# Fitting a helical minibinder to a Proteus fimbrial operon regulator

A protein surface that mixes greasy and charged side chains makes competing demands on a partner. Nonpolar groups are best buried against something of matching shape, while charged groups give up their water only at a cost. The largely helical site studied here, on a fimbrial operon regulator from Proteus, posed that problem to a 94-residue minibinder. All the structures and binding effects described were computed, and none was measured.

Target sequence: MNIDKNRGSDSLLLRKNIGNFIRESRIRKSLTGAQLGELLDVSQQQISRYENGITSINIETLDMILKLLDADWSEFYRKVLVVDIIKHKLKNSDSFPFYLRV

Starting binder sequence: SILEELDKSPYSDDALIAVLENFADAVEEFEKSKTARDMEKTYKDMKEIEKIIERWAKNYPDDEDLQIVYRLHRAMLKRFKKKYEEVKLEEELQ

This is the structural model for those sequences.
């Protein structure tokens, strides 16, 4: 399933958030994009496309990436999906949360 | 239980966040599980949460965040069901 095909402009933001998570996790493991590509059997250019949100990632590929980077699905879920929803809801709120106003 | 309370709750920003955090907790527990029995317990929780999300997604088709959440949860459940069934089969063959 392609996560971004059935969405408008917000699917681009999700792809970017997924990509950022992959990049940050890779850096935490002290791996280069070339090294991650070697482990995943894809080019460095493909890693760059994932990390920059240029191409979508299917769920099976994402599972493999998370395993290689010692990131689990709960961490991914909290950092990517929960954060994205909170940010979107704050943009649509009639008032800023108090911690952003003080 | 917290899932029963969430199932009765009307859709709201707070309810969605609570559902997402409970799903994250269930995923964490599933990932820690070493037996099919423990995986089954947390998988059932994840399925209950997905049913809540599905109901909301059907009732609010114009909420793009909710549609994204629903589709992602369906994909994740499919992956975890496959994992659970693999562990269960391995245990039965031993």
């Amino acid at each position: 399933m392609n996560i971004d095909k059935n969405r408008g402009s917000d699917s681009l933001l999700l792809r970017k958030n997924i990509g950022n998570f992959i990049r940050e996790s890779r850096i935490r493991k002290s791996l280069t994009g070339a090294q991650l590509g070697e482990l995943l059997d894809v080019s460095q250019q493909q890693i760059s496309r994932y990390e920059n949100g240029i191409t979508s990632i299917n769920i099976e590929t994402l599972d493999m990436i998370l395993k290689l980077l010692d990131a689990d699905w709960s961490e991914f879920y909290r950092k990517v999906l929960v954060v994205d929803i909170i940010k979107h809801k704050l943009k649509n709120s009639d008032s800023f949360p108090f911690y952003l106003r003080v | 239980s917290i899932l029963e309370e969430l199932d009765k709750s009307p859709y709201s920003d707070d309810a969605l966040i609570a559902v997402l955090e409970n799903f994250a907790d269930a995923v964490e527990e599933f990932e820690k599980s070493k037996t099919a029995r423990d995986m089954e317990k947390t998988y059932k929780d994840m399925k209950e949460i997905e049913k809540i999300i599905e109901r909301w997604a059907k009732n609010y088709p114009d909420d793009e965040d909710l549609q994204i959440v629903y589709r992602l949860h369906r994909a994740m459940l499919k992956r975890f069901k496959k994992k659970y069934e693999e562990v269960k089969l391995e245990e039965e063959l031993q």

In the starting model, the binder's second and fourth helices lay against the target's aromatic W73 and Y77 and aliphatic L81, I85 and I86. Salt bridges reached the target's E60, D63, R78 and K89. Each variant was made from the running best, initially this design, and compared with it.

## L20E and D65S

The binder mutations L20E and D65S together left predicted binding about the same. L20 had rested against the target's I85, whereas the glutamate hydrogen-bonded to the target's Y77. Serine at 65 gave up the aspartate's hydrogen bond to target H88, but also removed a negative charge near target D10. The pose shifted, and gains may have offset losses. Neither mutation was kept.

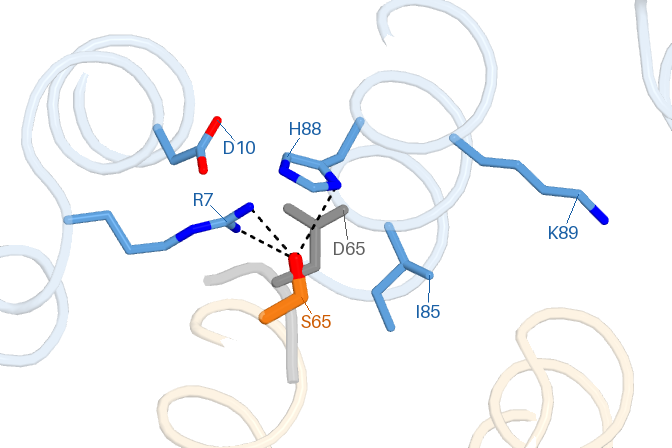
D65S is shown with target R7, D10, I85, H88 and K89, with the old side chain gray, the new one orange and target residues blue. Only one of the repeated predictions is pictured each time, with dashes for its possible hydrogen bonds; the text counts only contacts that most of the models share.

## I17W

I17W was predicted to bind about as tightly as the starting design. Isoleucine and tryptophan both lay against the target's I86, so the larger ring found no new partner. The isoleucine stayed.

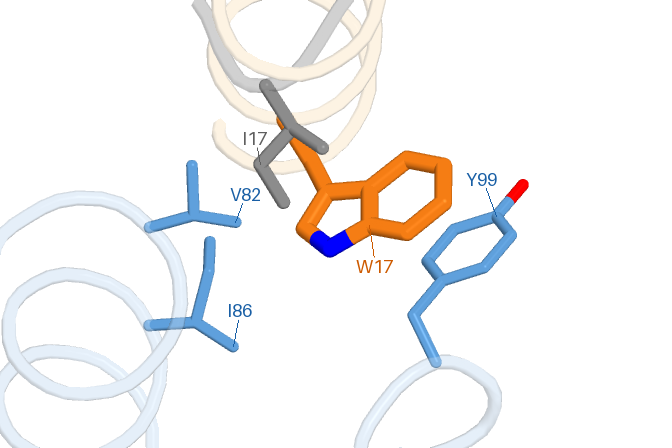
I17W is shown near target V82, I86 and Y99.

## F23W and I68V

Combining F23W with I68V made little difference to predicted binding. Either aromatic residue at binder position 23 met the target's Y77. The shorter valine lost the isoleucine's contact with target R7 and only grazed target I3, I59 and L81. Packing around target W73 was redistributed without evident benefit, and the pair was set aside.

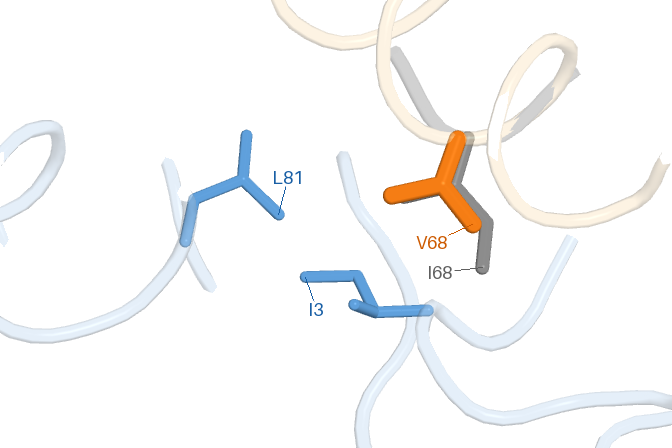
I68V is shown with target I3 and L81, the old binder overlaid on the new pose.

## I68Y and A75M

With I68Y and A75M, predicted binding again stayed roughly level. The tyrosine left the target's R7 for its nonpolar L14, I18 and I59, and the methionine kept the alanine's contact with target I59 but not M1. The pose moved, breaking the salt bridge from binder D13 to target K89 while forming one from binder E64 to target R7. This looked like an exchange of comparable contacts, and the starting design remained the running best.

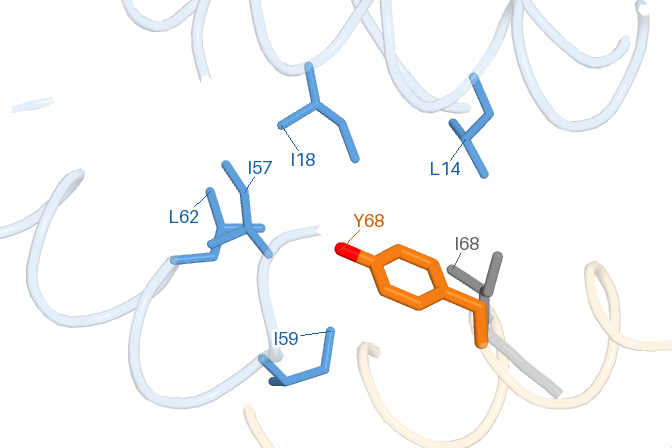
I68Y is shown among target L14, I18, I57, I59 and L62, the old binder overlaid on the new pose.

## D14E and L72F

The variant carrying D14E and L72F was predicted to bind far more tightly. Binder position 14 had no persistent contact with the target before or after. At binder position 72, leucine had reached only the target's L81, while phenylalanine also met I3 and F76. Nearby, binder E64 settled against target R7, and binder D65 formed a salt bridge with it.

A broad, rigid ring can bury nonpolar surface on several separate side chains at once, which made L72F the likelier cause, although it was not tested alone. Both mutations were carried into the new running best.

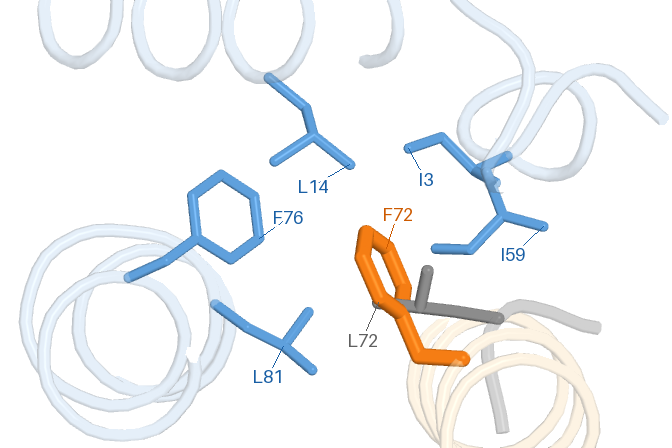
L72F is shown among target I3, L14, I59, F76 and L81.

## L20Y and M76L

Predicted binding was far weaker with L20Y and M76L. The binder's L20 had sat against target V82 and I85, whereas tyrosine met Y77, L81 and I85. Leucine at binder position 76 kept the methionine's contact with target W73 but lost Y77. Binder I17 also parted from target I86, and binder D63 from target K89. The bulkier tyrosine may have disturbed the fit, but the pair did not reveal each mutation's share, and both were dropped.

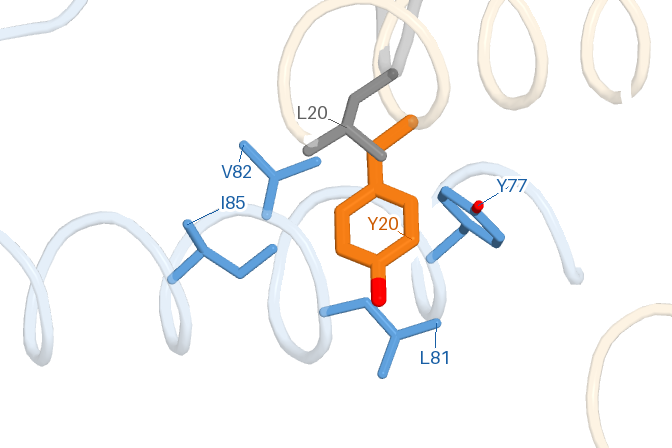
L20Y is shown beside target Y77, L81, V82 and I85.

## V27M

V27M on its own was predicted to tighten binding. Valine had touched the target's W73 and S74, and methionine kept both while extending to Y77. Its long, flexible chain and polarizable sulfur suit aromatic surfaces, which plausibly explained the gain. Binder L20 also reached target Y77 and binder E64 formed a salt bridge with target R7, although binder M76 lost touch with Y77. This variant became the running best.

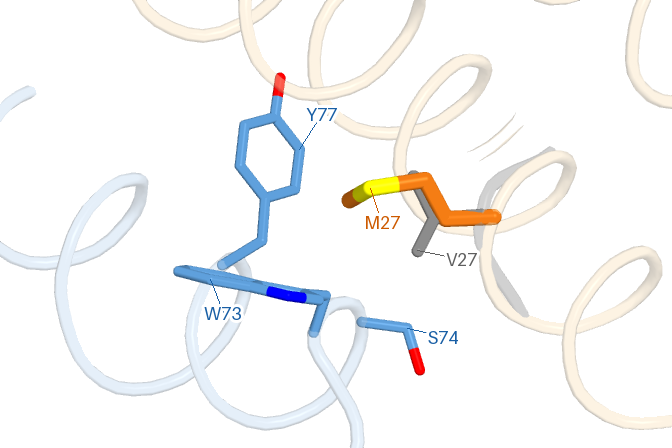
V27M is shown against target W73, S74 and Y77.

## E64S

E64S produced no appreciable change in predicted binding. The glutamate had lain along the target's R7, paired with its charge and hydrogen-bonded to the backbone of target G8. Serine offered just a hydrogen bond to R7. The ion pair may have been worth little once the cost of displacing water was paid. E64 was retained.

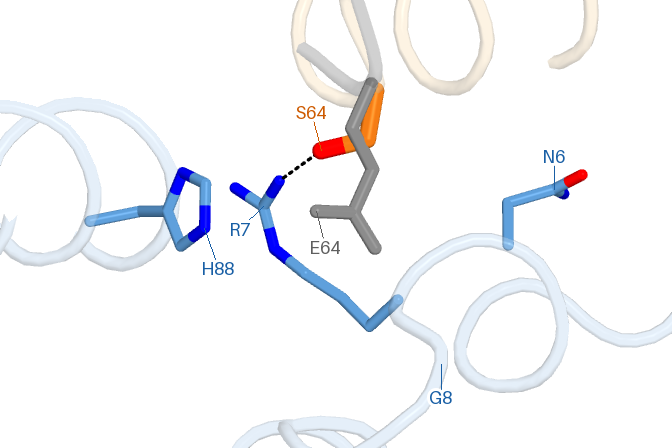
E64S is shown near target N6, R7, G8 and H88.

## A24G and K83H

The pair A24G and K83H was predicted to bind much like the running best. The alanine had nestled against the target's Y77 and R78, whereas glycine made a backbone hydrogen bond to R78. Binder E28 also moved against that arginine, perhaps compensating for the missing methyl group. Neither residue at binder position 83 engaged the target consistently, and the variant was not adopted.

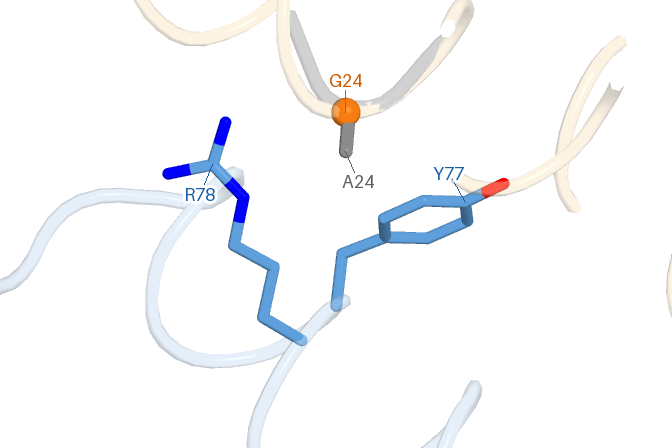
A24G is shown beside target Y77 and R78.

## L20W and E31T

Together, L20W and E31T were predicted to bind far more weakly. Tryptophan kept the leucine's contacts with target Y77, V82 and I85 and added I86, but binder I17 lost I86 and binder V69 lost I85. The large ring seemed to displace its neighbors.

Threonine at 31 lost hold of the target altogether. The glutamate had hydrogen-bonded to the backbone of target W73 and S74, and to the S74 side chain. Backbone NH groups at the start of a helix lack partners within it, and a carboxylate is well suited to cap them. Either mutation could have driven the decline, and neither was kept.

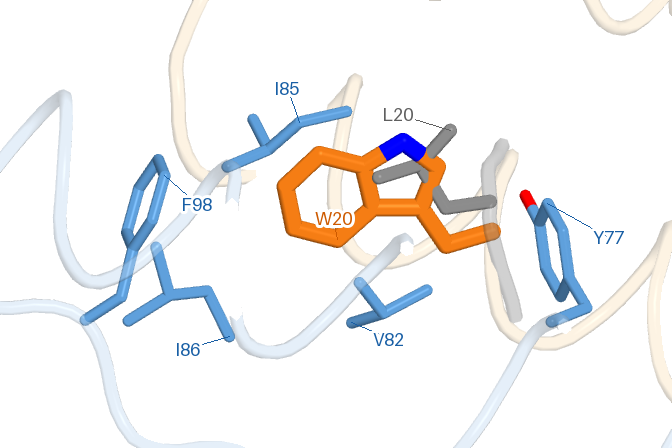
L20W is shown with target Y77, V82, I85, I86 and F98.

## K83H

Tested alone, K83H left predicted binding essentially unchanged. Binder position 83 again made no lasting contact with the target, so the swap had little to act on. The lysine stayed.

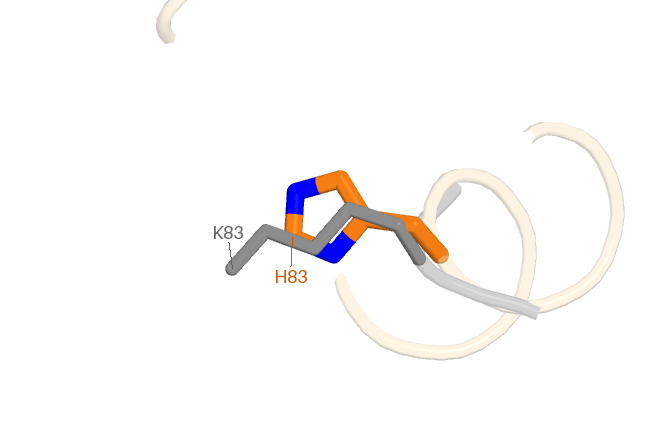
K83H is shown with no target residue close enough to be drawn.

## M76L

As a single mutation, M76L weakened predicted binding. Methionine had spanned the target's I59 and W73, while leucine met W73 and Y77. The salt bridges from binder R79 to target E60 and from binder E64 to target R7 also disappeared. The shorter, branched leucine probably fitted this space less well despite its similar hydrophobicity, and it may have contributed to the earlier decline alongside L20Y. M76 was retained.

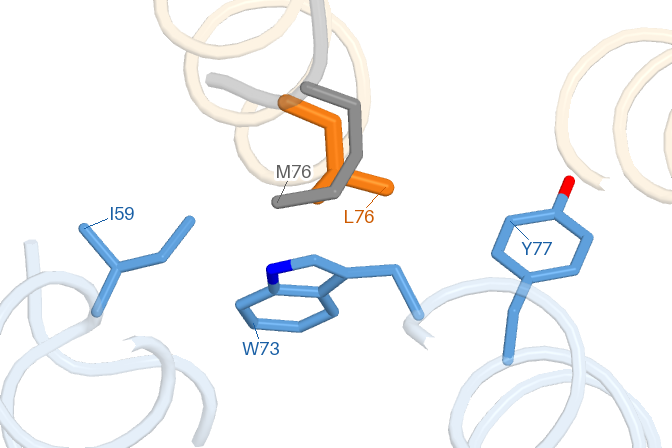
M76L is shown with target I59, W73 and Y77.

## E21F and I68L

Predicted binding held about steady with E21F and I68L. Phenylalanine gave binder position 21 a new contact with the target's V82. Leucine at 68 kept target N6 and L81 but let go of R7. Both effects may have been small, or they may have cancelled. The running best was unchanged.

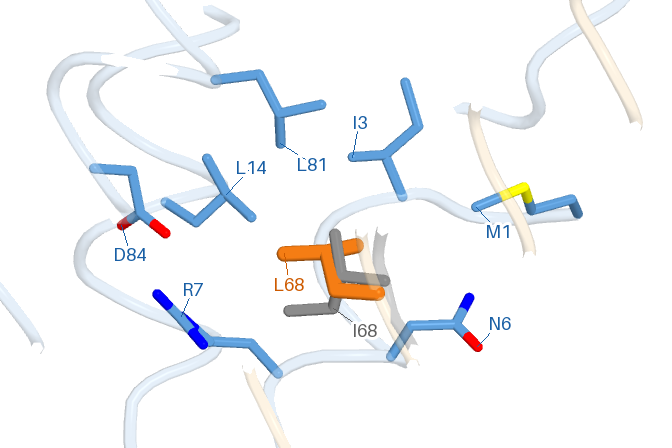
I68L is shown near target M1, I3, N6, R7, L14, L81 and D84.

## E64D

E64D neither tightened nor weakened predicted binding to any clear degree. The shorter aspartate merely brushed the target's N6 and R7, losing the salt bridge and the hydrogen bond to target G8. As with serine, the glutamate's contacts appeared dispensable, though it remained in place.

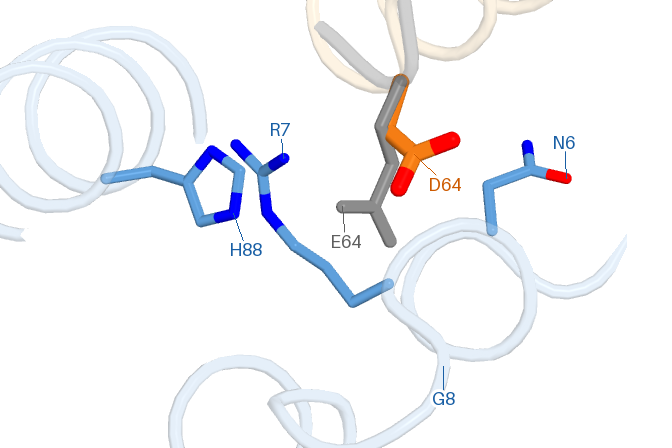
E64D is shown near target N6, R7, G8 and H88.

## D63R

Weaker binding was predicted for D63R, a charge reversal in a binder loop. The aspartate had only slight contact with the target's K89, but arginine brought a positive charge close to that lysine. Binder D65 also lost its interactions with target R7, I85 and H88. Repulsion probably unsettled this part of the interface, and the mutation was discarded.

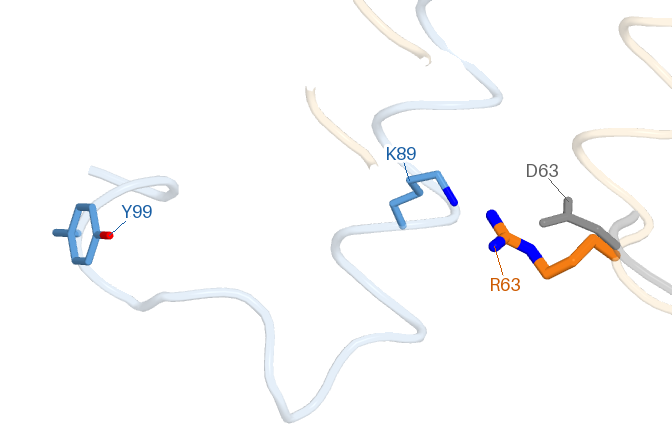
D63R is shown near target K89 and Y99.

## F23L and I68Y

The F23L and I68Y variant was predicted to bind more weakly. Leucine at 23 still met the target's Y77. Tyrosine at 68 kept target N6 and R7, traded L81 for L14 and hydrogen-bonded to the backbone of target I3. Along the second helix, binder L20, A24 and E31 each lost an interaction.

Tyrosine had been tolerated earlier, so losing the aromatic ring at 23 was a plausible cause. That earlier variant had a different background and pose, however, which left the matter open. Neither mutation was kept.

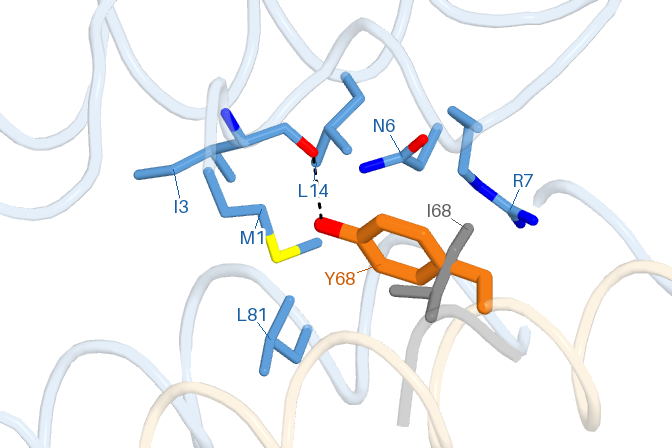
I68Y is shown with target M1, I3, N6, R7, L14 and L81.

## E31D and Y60H

E31D with Y60H also gave weaker predicted binding. Binder position 60 stayed clear of the target in both forms. Aspartate at 31 remained near the like-charged target D72 but lost the hydrogen bonds to target W73 and S74, and salt bridges to target R7 and E60 broke elsewhere. Like threonine, aspartate was apparently too short to cap the helix, although an indirect effect of Y60H could not be excluded. The pair was not carried forward.

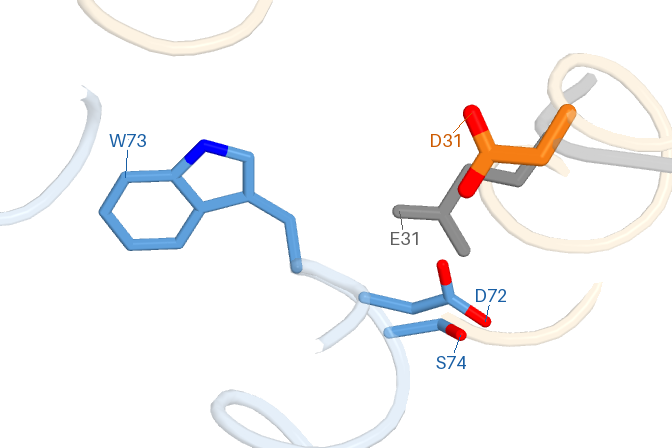
E31D is shown beside target D72, W73 and S74.

## The final design

The best design overall carried D14E, V27M and L72F. It was predicted to bind far more tightly than the starting design, and its interface was modelled with confidence.

Final binder sequence: SILEELDKSPYSDEALIAVLENFADAMEEFEKSKTARDMEKTYKDMKEIEKIIERWAKNYPDDEDLQIVYRFHRAMLKRFKKKYEEVKLEEELQ

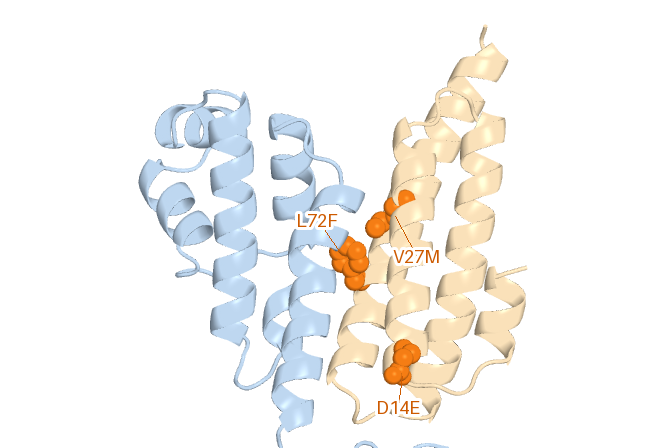
The final complex is shown with the target pale blue, the binder pale orange and the side chains that differ from the start as orange spheres.

## What this target wants from a binder

The predictions favored a well-fitted nonpolar center. Binder position 72 suited an aromatic ring, which in the final model touched target I3, I59, W73, F76, Y77 and L81. Methionine was preferred to valine at binder position 27, across target W73 and Y77, and to leucine at 76, between target I59 and W73. More tentatively, the results supported an aromatic residue at binder position 23 and leucine at 20.

Around that center, they favored a glutamate at binder position 31, long enough to reach the backbone of target W73 and S74. The final model also paired binder D13 and D65 with target K89, binder D25 and E28 with target R78, and binder R79 with target E60 and D63, though these pairs were not tested individually. Binder positions 17, 64 and 83 tolerated the substitutions tried.

The predictions argued against a positive charge at binder position 63, near target K89, and against leucine at 76. On the less direct evidence of paired mutations, they also disfavored large rings at 20 and shorter side chains at 31.